User: The target is spore coat protein Z from Bacillaceae: MSLFNECGKASNHSDNHCNSCICNMLRKLTAGRIVDIILSGEDFTNLVFTCFDSKTCCATFLDETSTFIADCNKIEAIRLVNG

The starting antibody Fv, numbered sequentially along each chain, is: VH: EVQLVESGGGLIQPGGSLRLSCVVSGFTVSPQLMSWIRQAPGKGLEWVSVIYNERNIYYADSVKGRFTISRDSSQNTLYLQMNSLRAEDTAVYYCARINPAFDAWGQGTLVTVSS VL: DIQMTQSPSPLSASVGDRVTITCQASQDVDDALNWYQQKPGKAPKLLIHDASTLHAGVPSRFSGSGSGTDFTFTISSLQPEDIATYYCQQFYGPPVTFGGGTKVEIK

Model: Every structure and outcome here is predicted, and none rests on a binding measurement.

User: What happens with VH S30R and VH N99M? VH Ser30 hydrogen-bonds to target Glu64, while VH Asn99 only grazes target Thr30 through Arg33.

Model: This variant scores above the start and becomes the reference, the design that further substitutions build on. VH Arg30 forms a salt bridge with target Glu64, and VH Met99 lies against target Gly32 and Arg33. Elsewhere, VH Tyr58 gains contact with target Phe4. Charge pairing and fuller packing may both help, though their shares cannot be separated.

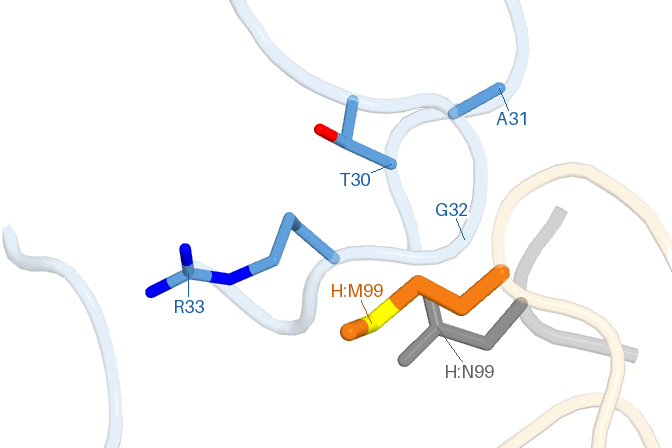
VH N99M beside target Thr30 through Arg33, with the old side chain gray, the new one orange and target residues blue. In every panel, a dashed line is a polar contact in that particular model; the discussion ignores those that don't recur across predictions.

User: What about VH Y52R with VL Y92E? VH Tyr52 contacts target Leu3, Phe4 and Leu62, and VL Tyr92 rests on target Asn5.

Model: The pair scores far below the reference, with no reliable pose. A charged arginine probably suits that hydrophobic patch poorly, but either substitution could be responsible.

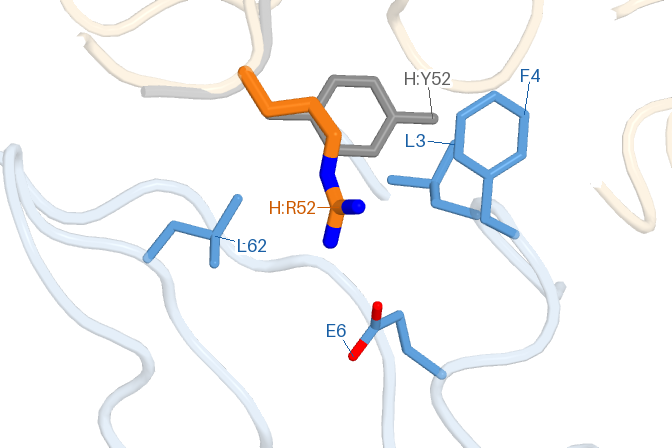
VH Y52R overlaid on the reference pose, near target Leu3, Phe4 and Leu62.

User: And VH P31E with VH L33Y? The proline sits against target Ile34, Asn46 and Val48, and the leucine shares that valine.

Model: Predicted binding is much weaker, and the antibody's placement is uncertain. Adding charge and bulk may spoil a close, largely nonpolar fit.

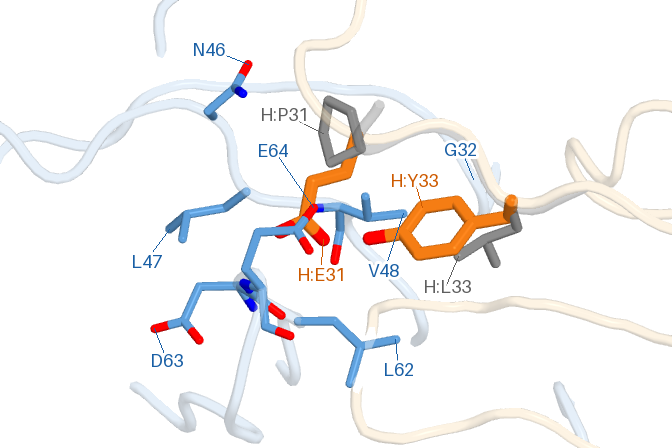
VH P31E and L33Y overlaid on the reference pose, near target Asn46, Val48 and Leu62.

User: How does VH P31R fare with VL F91L? This replaces the same proline and a ring that touches target Phe4.

Model: It scores far below the reference. No dependable contacts emerge, but a long, charged arginine may fit badly where the compact proline sits.

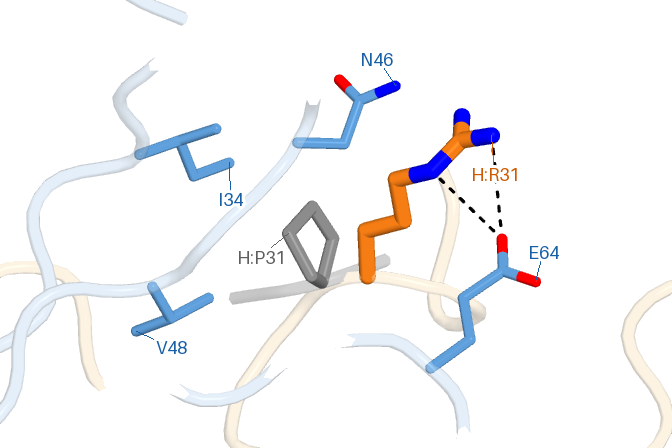
VH P31R with target Ile34, Asn46, Val48 and Glu64.

User: What of VH Y52N and VH P100G? The tyrosine meets the target's hydrophobic patch, and the proline, in CDR-H3, covers target Thr30 and Ala31.

Model: This variant is predicted to bind far more weakly and has no clear pose. Asparagine offers less nonpolar surface and glycine loosens the backbone, so either could undermine the fit.

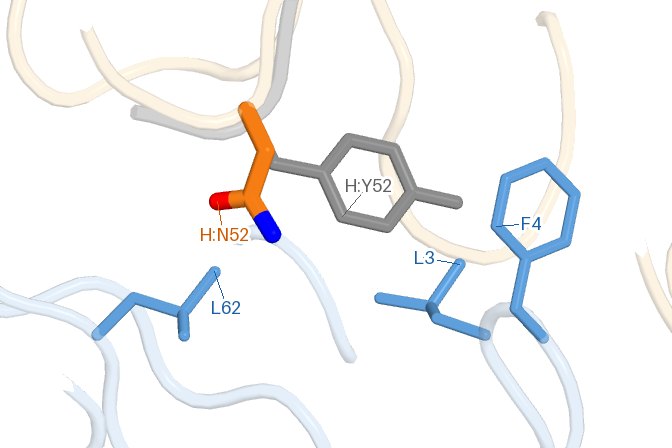
VH Y52N overlaid on the reference pose, near target Leu3, Phe4 and Leu62.

User: Suppose VH P31K comes with VH R55L. The proline contacts target Ile34, Asn46 and Val48, and the arginine leans on target Thr65.

Model: The result falls far below the reference, without a trustworthy pose. Both positive and negative replacements for VH Pro31 now accompany large losses, suggesting that its small, rigid ring matters, although each comes with another substitution.

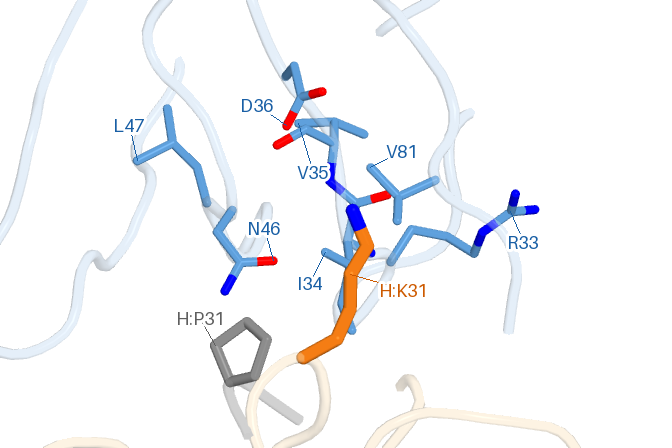
VH P31K overlaid on the reference pose, near target Ile34, Asp36 and Asn46.

User: What do VL D50L and VL Y92F do? The aspartate brushes target Met1 and Ser2, and the tyrosine lies against target Asn5.

Model: They score far below the reference and leave the binding position unresolved. Both remove polar groups near the target's N-terminus, which may cost hydrogen-bonding opportunities.

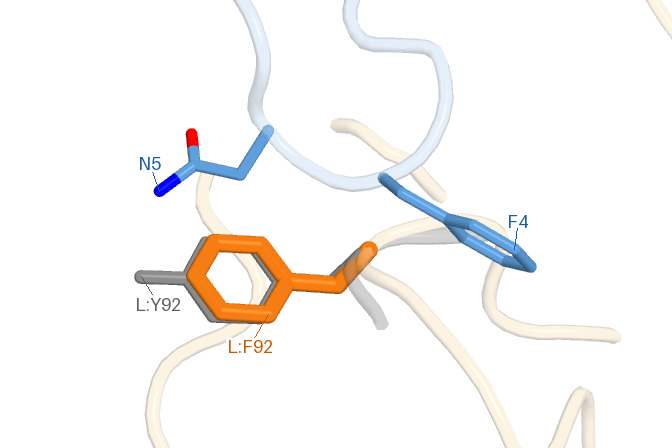
VL Y92F overlaid on the reference pose, near target Phe4 and Asn5.

User: And VH Y52P with VL D31S? The tyrosine touches target Leu3, Phe4 and Leu62, and the aspartate meets target Lys9.

Model: This pair is predicted to bind more weakly. The antibody adopts a different pose, in which VH Pro52 only skims target Phe4 and VL Ser31 has no consistent partner. Reduced contact at both sites plausibly explains the drop.

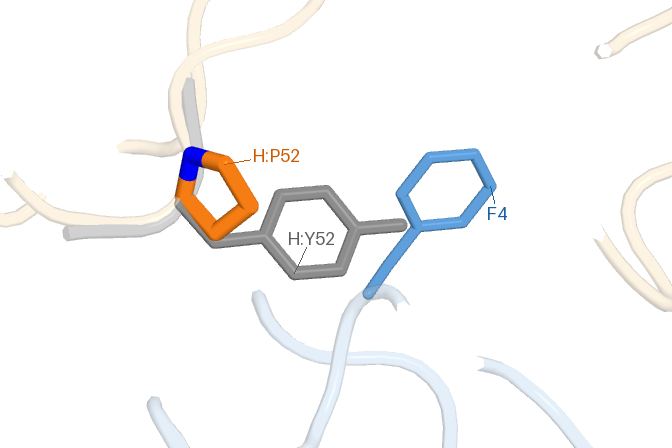
VH Y52P near target Phe4, with the reference binder overlaid on the variant's pose.

User: What if VH M99N restores the original asparagine, alongside VH P100G? Together, the methionine and proline cover target Thr30 through Arg33.

Model: That scores far below the reference, and no convincing complex emerges. CDR-H3 probably loses both packing surface and rigidity, so VH Met99 and Pro100 stay.

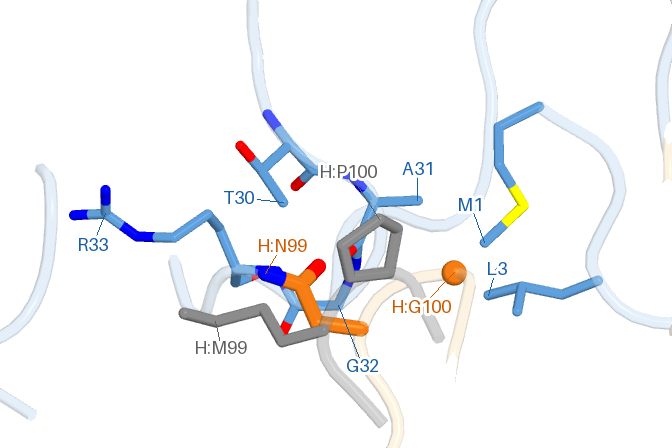
VH M99N and P100G overlaid on the reference pose, near target Thr30 through Arg33.

User: How about VH N56F with VL F91D? The asparagine scarcely reaches target Leu62, while VL Phe91 contacts target Phe4.

Model: Predicted binding is tighter, and both substitutions enter the reference. VH Phe56 settles against target Leu62 and Ser66, and VL Asp91 against target Met1. Some packing is lost, including VH Tyr52 with target Leu62 and VH Tyr58 with target Phe4. The new ring may cover that leucine better, and aspartate may suit the target's N-terminus, but neither effect is isolated.

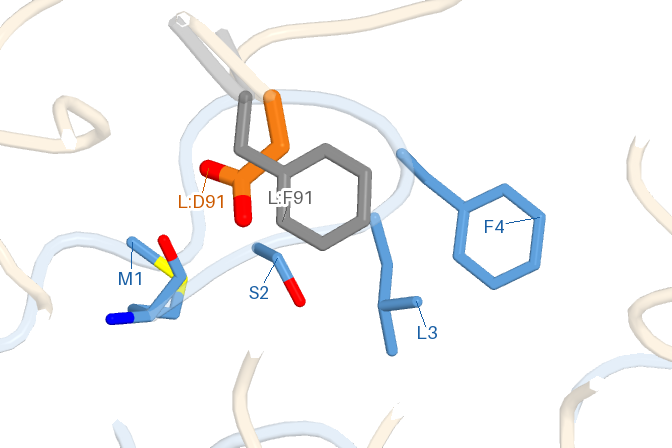
VL F91D with target Met1 through Phe4.

User: What follows from VH I98K and VL D91N? The isoleucine lightly touches target Gly32, and the aspartate contacts target Met1.

Model: This variant scores far below the new reference and cannot be placed reliably. Lysine might disturb CDR-H3, or the aspartate's charge might matter, but the contacts do not settle it.

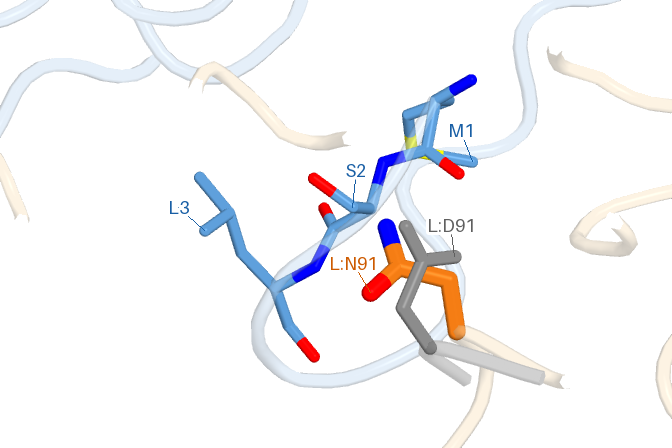
VL D91N overlaid on the reference pose, near target Met1, Ser2 and Leu3.

User: And VH R30I with VH N53F? The arginine pairs with target Glu64. The asparagine hydrogen-bonds to the target backbone at Asp63 and Ser66 and touches Glu64 and Thr65 between them.

Model: Binding is expected to be much weaker, with no settled pose. Neither new side chain can supply those polar interactions, which likely weakens the hold on this target loop.

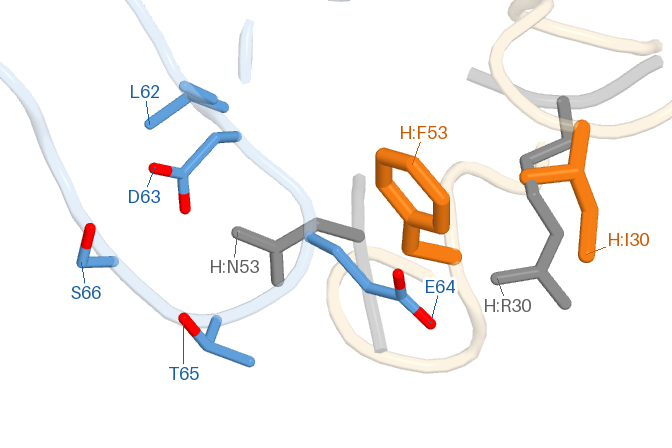
VH R30I and N53F with target Leu62 through Ser66.

User: What does VH Y52L do alone? In the current reference, the tyrosine rests on target Leu3.

Model: It scores above the reference and is carried forward. VH Leu52 contacts both Leu3 and Phe4 of the target. VH Val50 and VL Pro94 also gain contact with target Phe4, and VL Asp30 with target Lys9. Leucine seems to keep the site hydrophobic while letting its neighbours close in. By comparison, arginine and asparagine are polar, and proline is short and constrains the backbone.

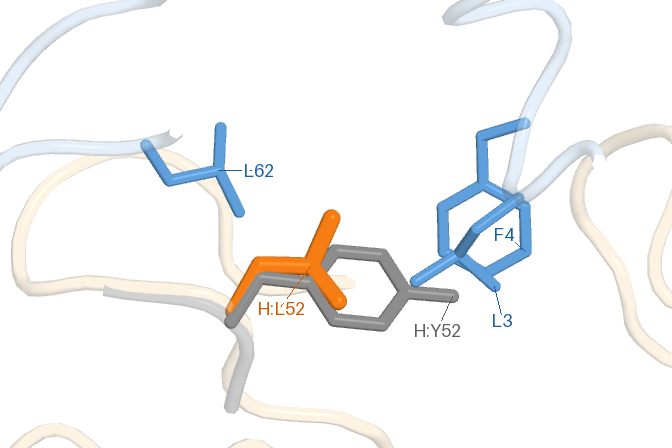
VH Y52L with target Leu3, Phe4 and Leu62.

User: What about VH P31S and VL P94F? VH Pro31 meets target Ile34, Asn46 and Val48, and VL Pro94 borders target Phe4.

Model: Together they score far below the reference, leaving the pose in doubt. Replacing the prolines may relax both loops, and the added ring could crowd target Phe4.

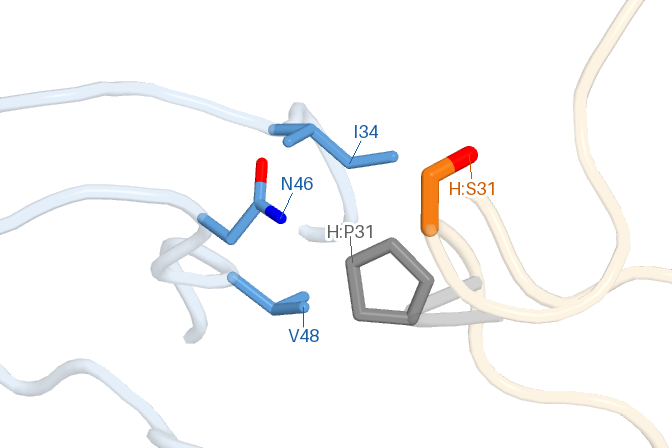
VH P31S overlaid on the reference pose, near target Ile34, Asn46 and Val48.

User: How does VH L33Y fare with VL D31G? The leucine contacts target Val48, and the aspartate now just grazes target Ser2.

Model: The variant is predicted to bind far more weakly. VH Tyr33 touches target Val48 and Leu62 and hydrogen-bonds to target Thr50, while VL Gly31 makes no lasting contact. However, VH Asn53 loses its contact with target Thr65 and its hydrogen bond to target Ser66, and VL Val96 leaves target Phe4. The larger ring may gain its contacts by displacing more useful ones, though the glycine could also contribute.

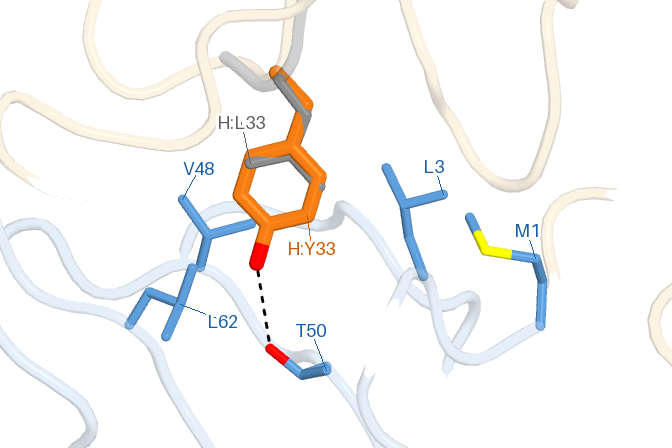
VH L33Y with target Val48, Thr50 and Leu62.

User: And VH Y58H by itself? In this reference, the tyrosine lies against target Phe4.

Model: It scores far below the reference, with no credible pose. Here the loss belongs to one substitution, probably because the smaller, more polar histidine is a poor partner for the target's phenyl ring.

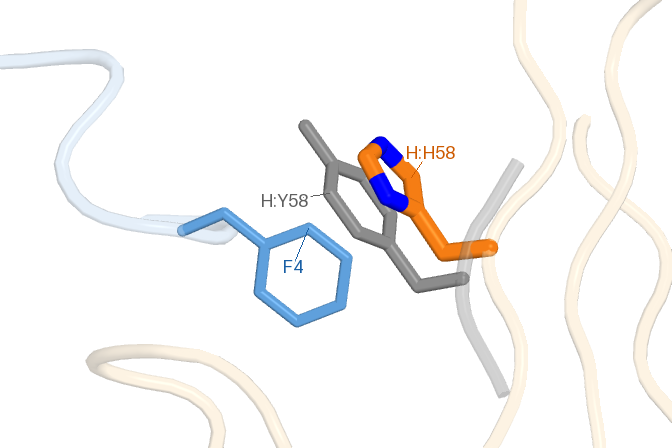
VH Y58H overlaid on the reference pose, near target Phe4.

User: What happens with VL A32Y? The alanine makes only glancing contact with target Ser2.

Model: It scores about level with the reference and is not kept. VL Tyr32 hydrogen-bonds to the backbone of target Cys7, but VL Asp30 loses its packing against target Lys9. The two effects may cancel.

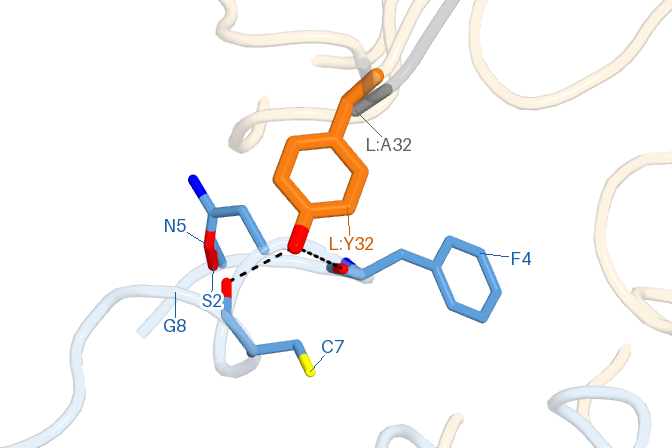
VL A32Y with target Ser2, Asn5 and Cys7.

User: What of VH Y58V with VH P100L? The tyrosine contacts target Phe4, and the proline target Thr30 and Ala31.

Model: Predicted binding is far weaker, and the pose is undetermined. Valine may be too short to reach target Phe4, while leucine gives up proline's restraint on the loop.

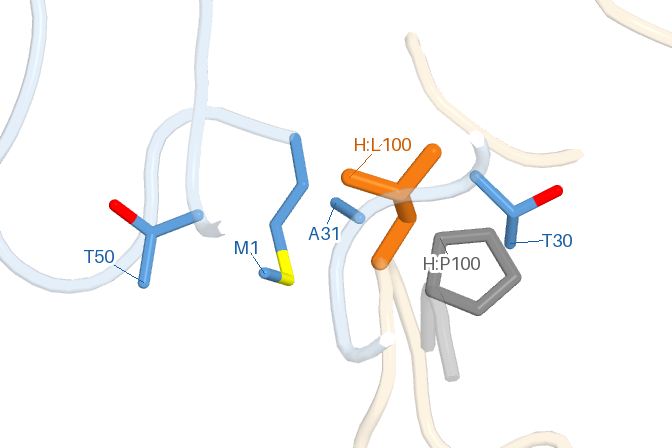
VH P100L overlaid on the reference pose, near target Thr30 and Ala31.

User: Which design comes out best overall?

Model: The one carrying VH S30R, Y52L, N56F and N99M with VL F91D. It scores far above the start, and its interface is predicted with moderate confidence.

Its sequence is: VH: EVQLVESGGGLIQPGGSLRLSCVVSGFTVRPQLMSWIRQAPGKGLEWVSVILNERFIYYADSVKGRFTISRDSSQNTLYLQMNSLRAEDTAVYYCARIMPAFDAWGQGTLVTVSS VL: DIQMTQSPSPLSASVGDRVTITCQASQDVDDALNWYQQKPGKAPKLLIHDASTLHAGVPSRFSGSGSGTDFTFTISSLQPEDIATYYCQQDYGPPVTFGGGTKVEIK

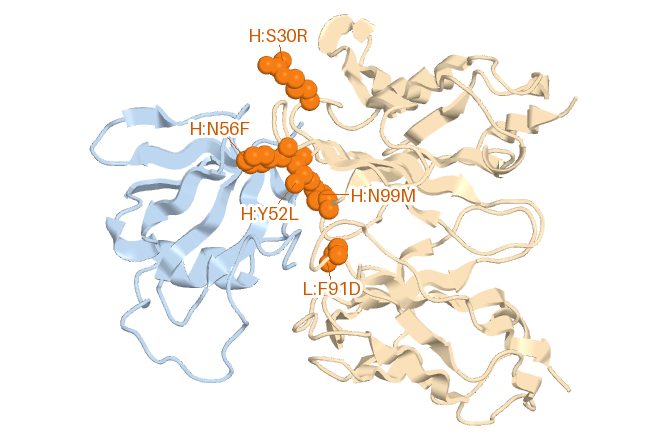
The whole final complex, with the target pale blue, the binder pale orange and side chains that differ from the start as orange spheres.

User: What does this target want from a binder?

Model: The predictions favor a hydrophobic enclosure around target Phe4, built from VH Val50, Leu52 and Tyr58 and VL Pro94 and Val96. Single substitutions give the clearest evidence: leucine is preferred over tyrosine at VH 52, and tyrosine over histidine at VH 58.

They also favor polar partners for the target's Asp63 to Ser66 loop, with VH Arg30 supplying positive charge and VH Asn53 hydrogen bonds, while VH Phe56 covers nearby target Leu62. Modestly sized nonpolar residues, VH Pro31 and Leu33, suit target Val48, and VH Met99 and Pro100 cover target Thr30 through Arg33. In the final model, VL Asp91 and Tyr92 form backbone hydrogen bonds with target Phe4, and VL Asp50 bonds to the backbone of target Met1. These preferences are less certain because they come from paired substitutions.

The predictions argue against replacing the interface prolines, putting polar side chains at VH 52, stripping polar groups from the hydrogen-bonding positions, or adding bulk that gains contacts at the expense of existing ones.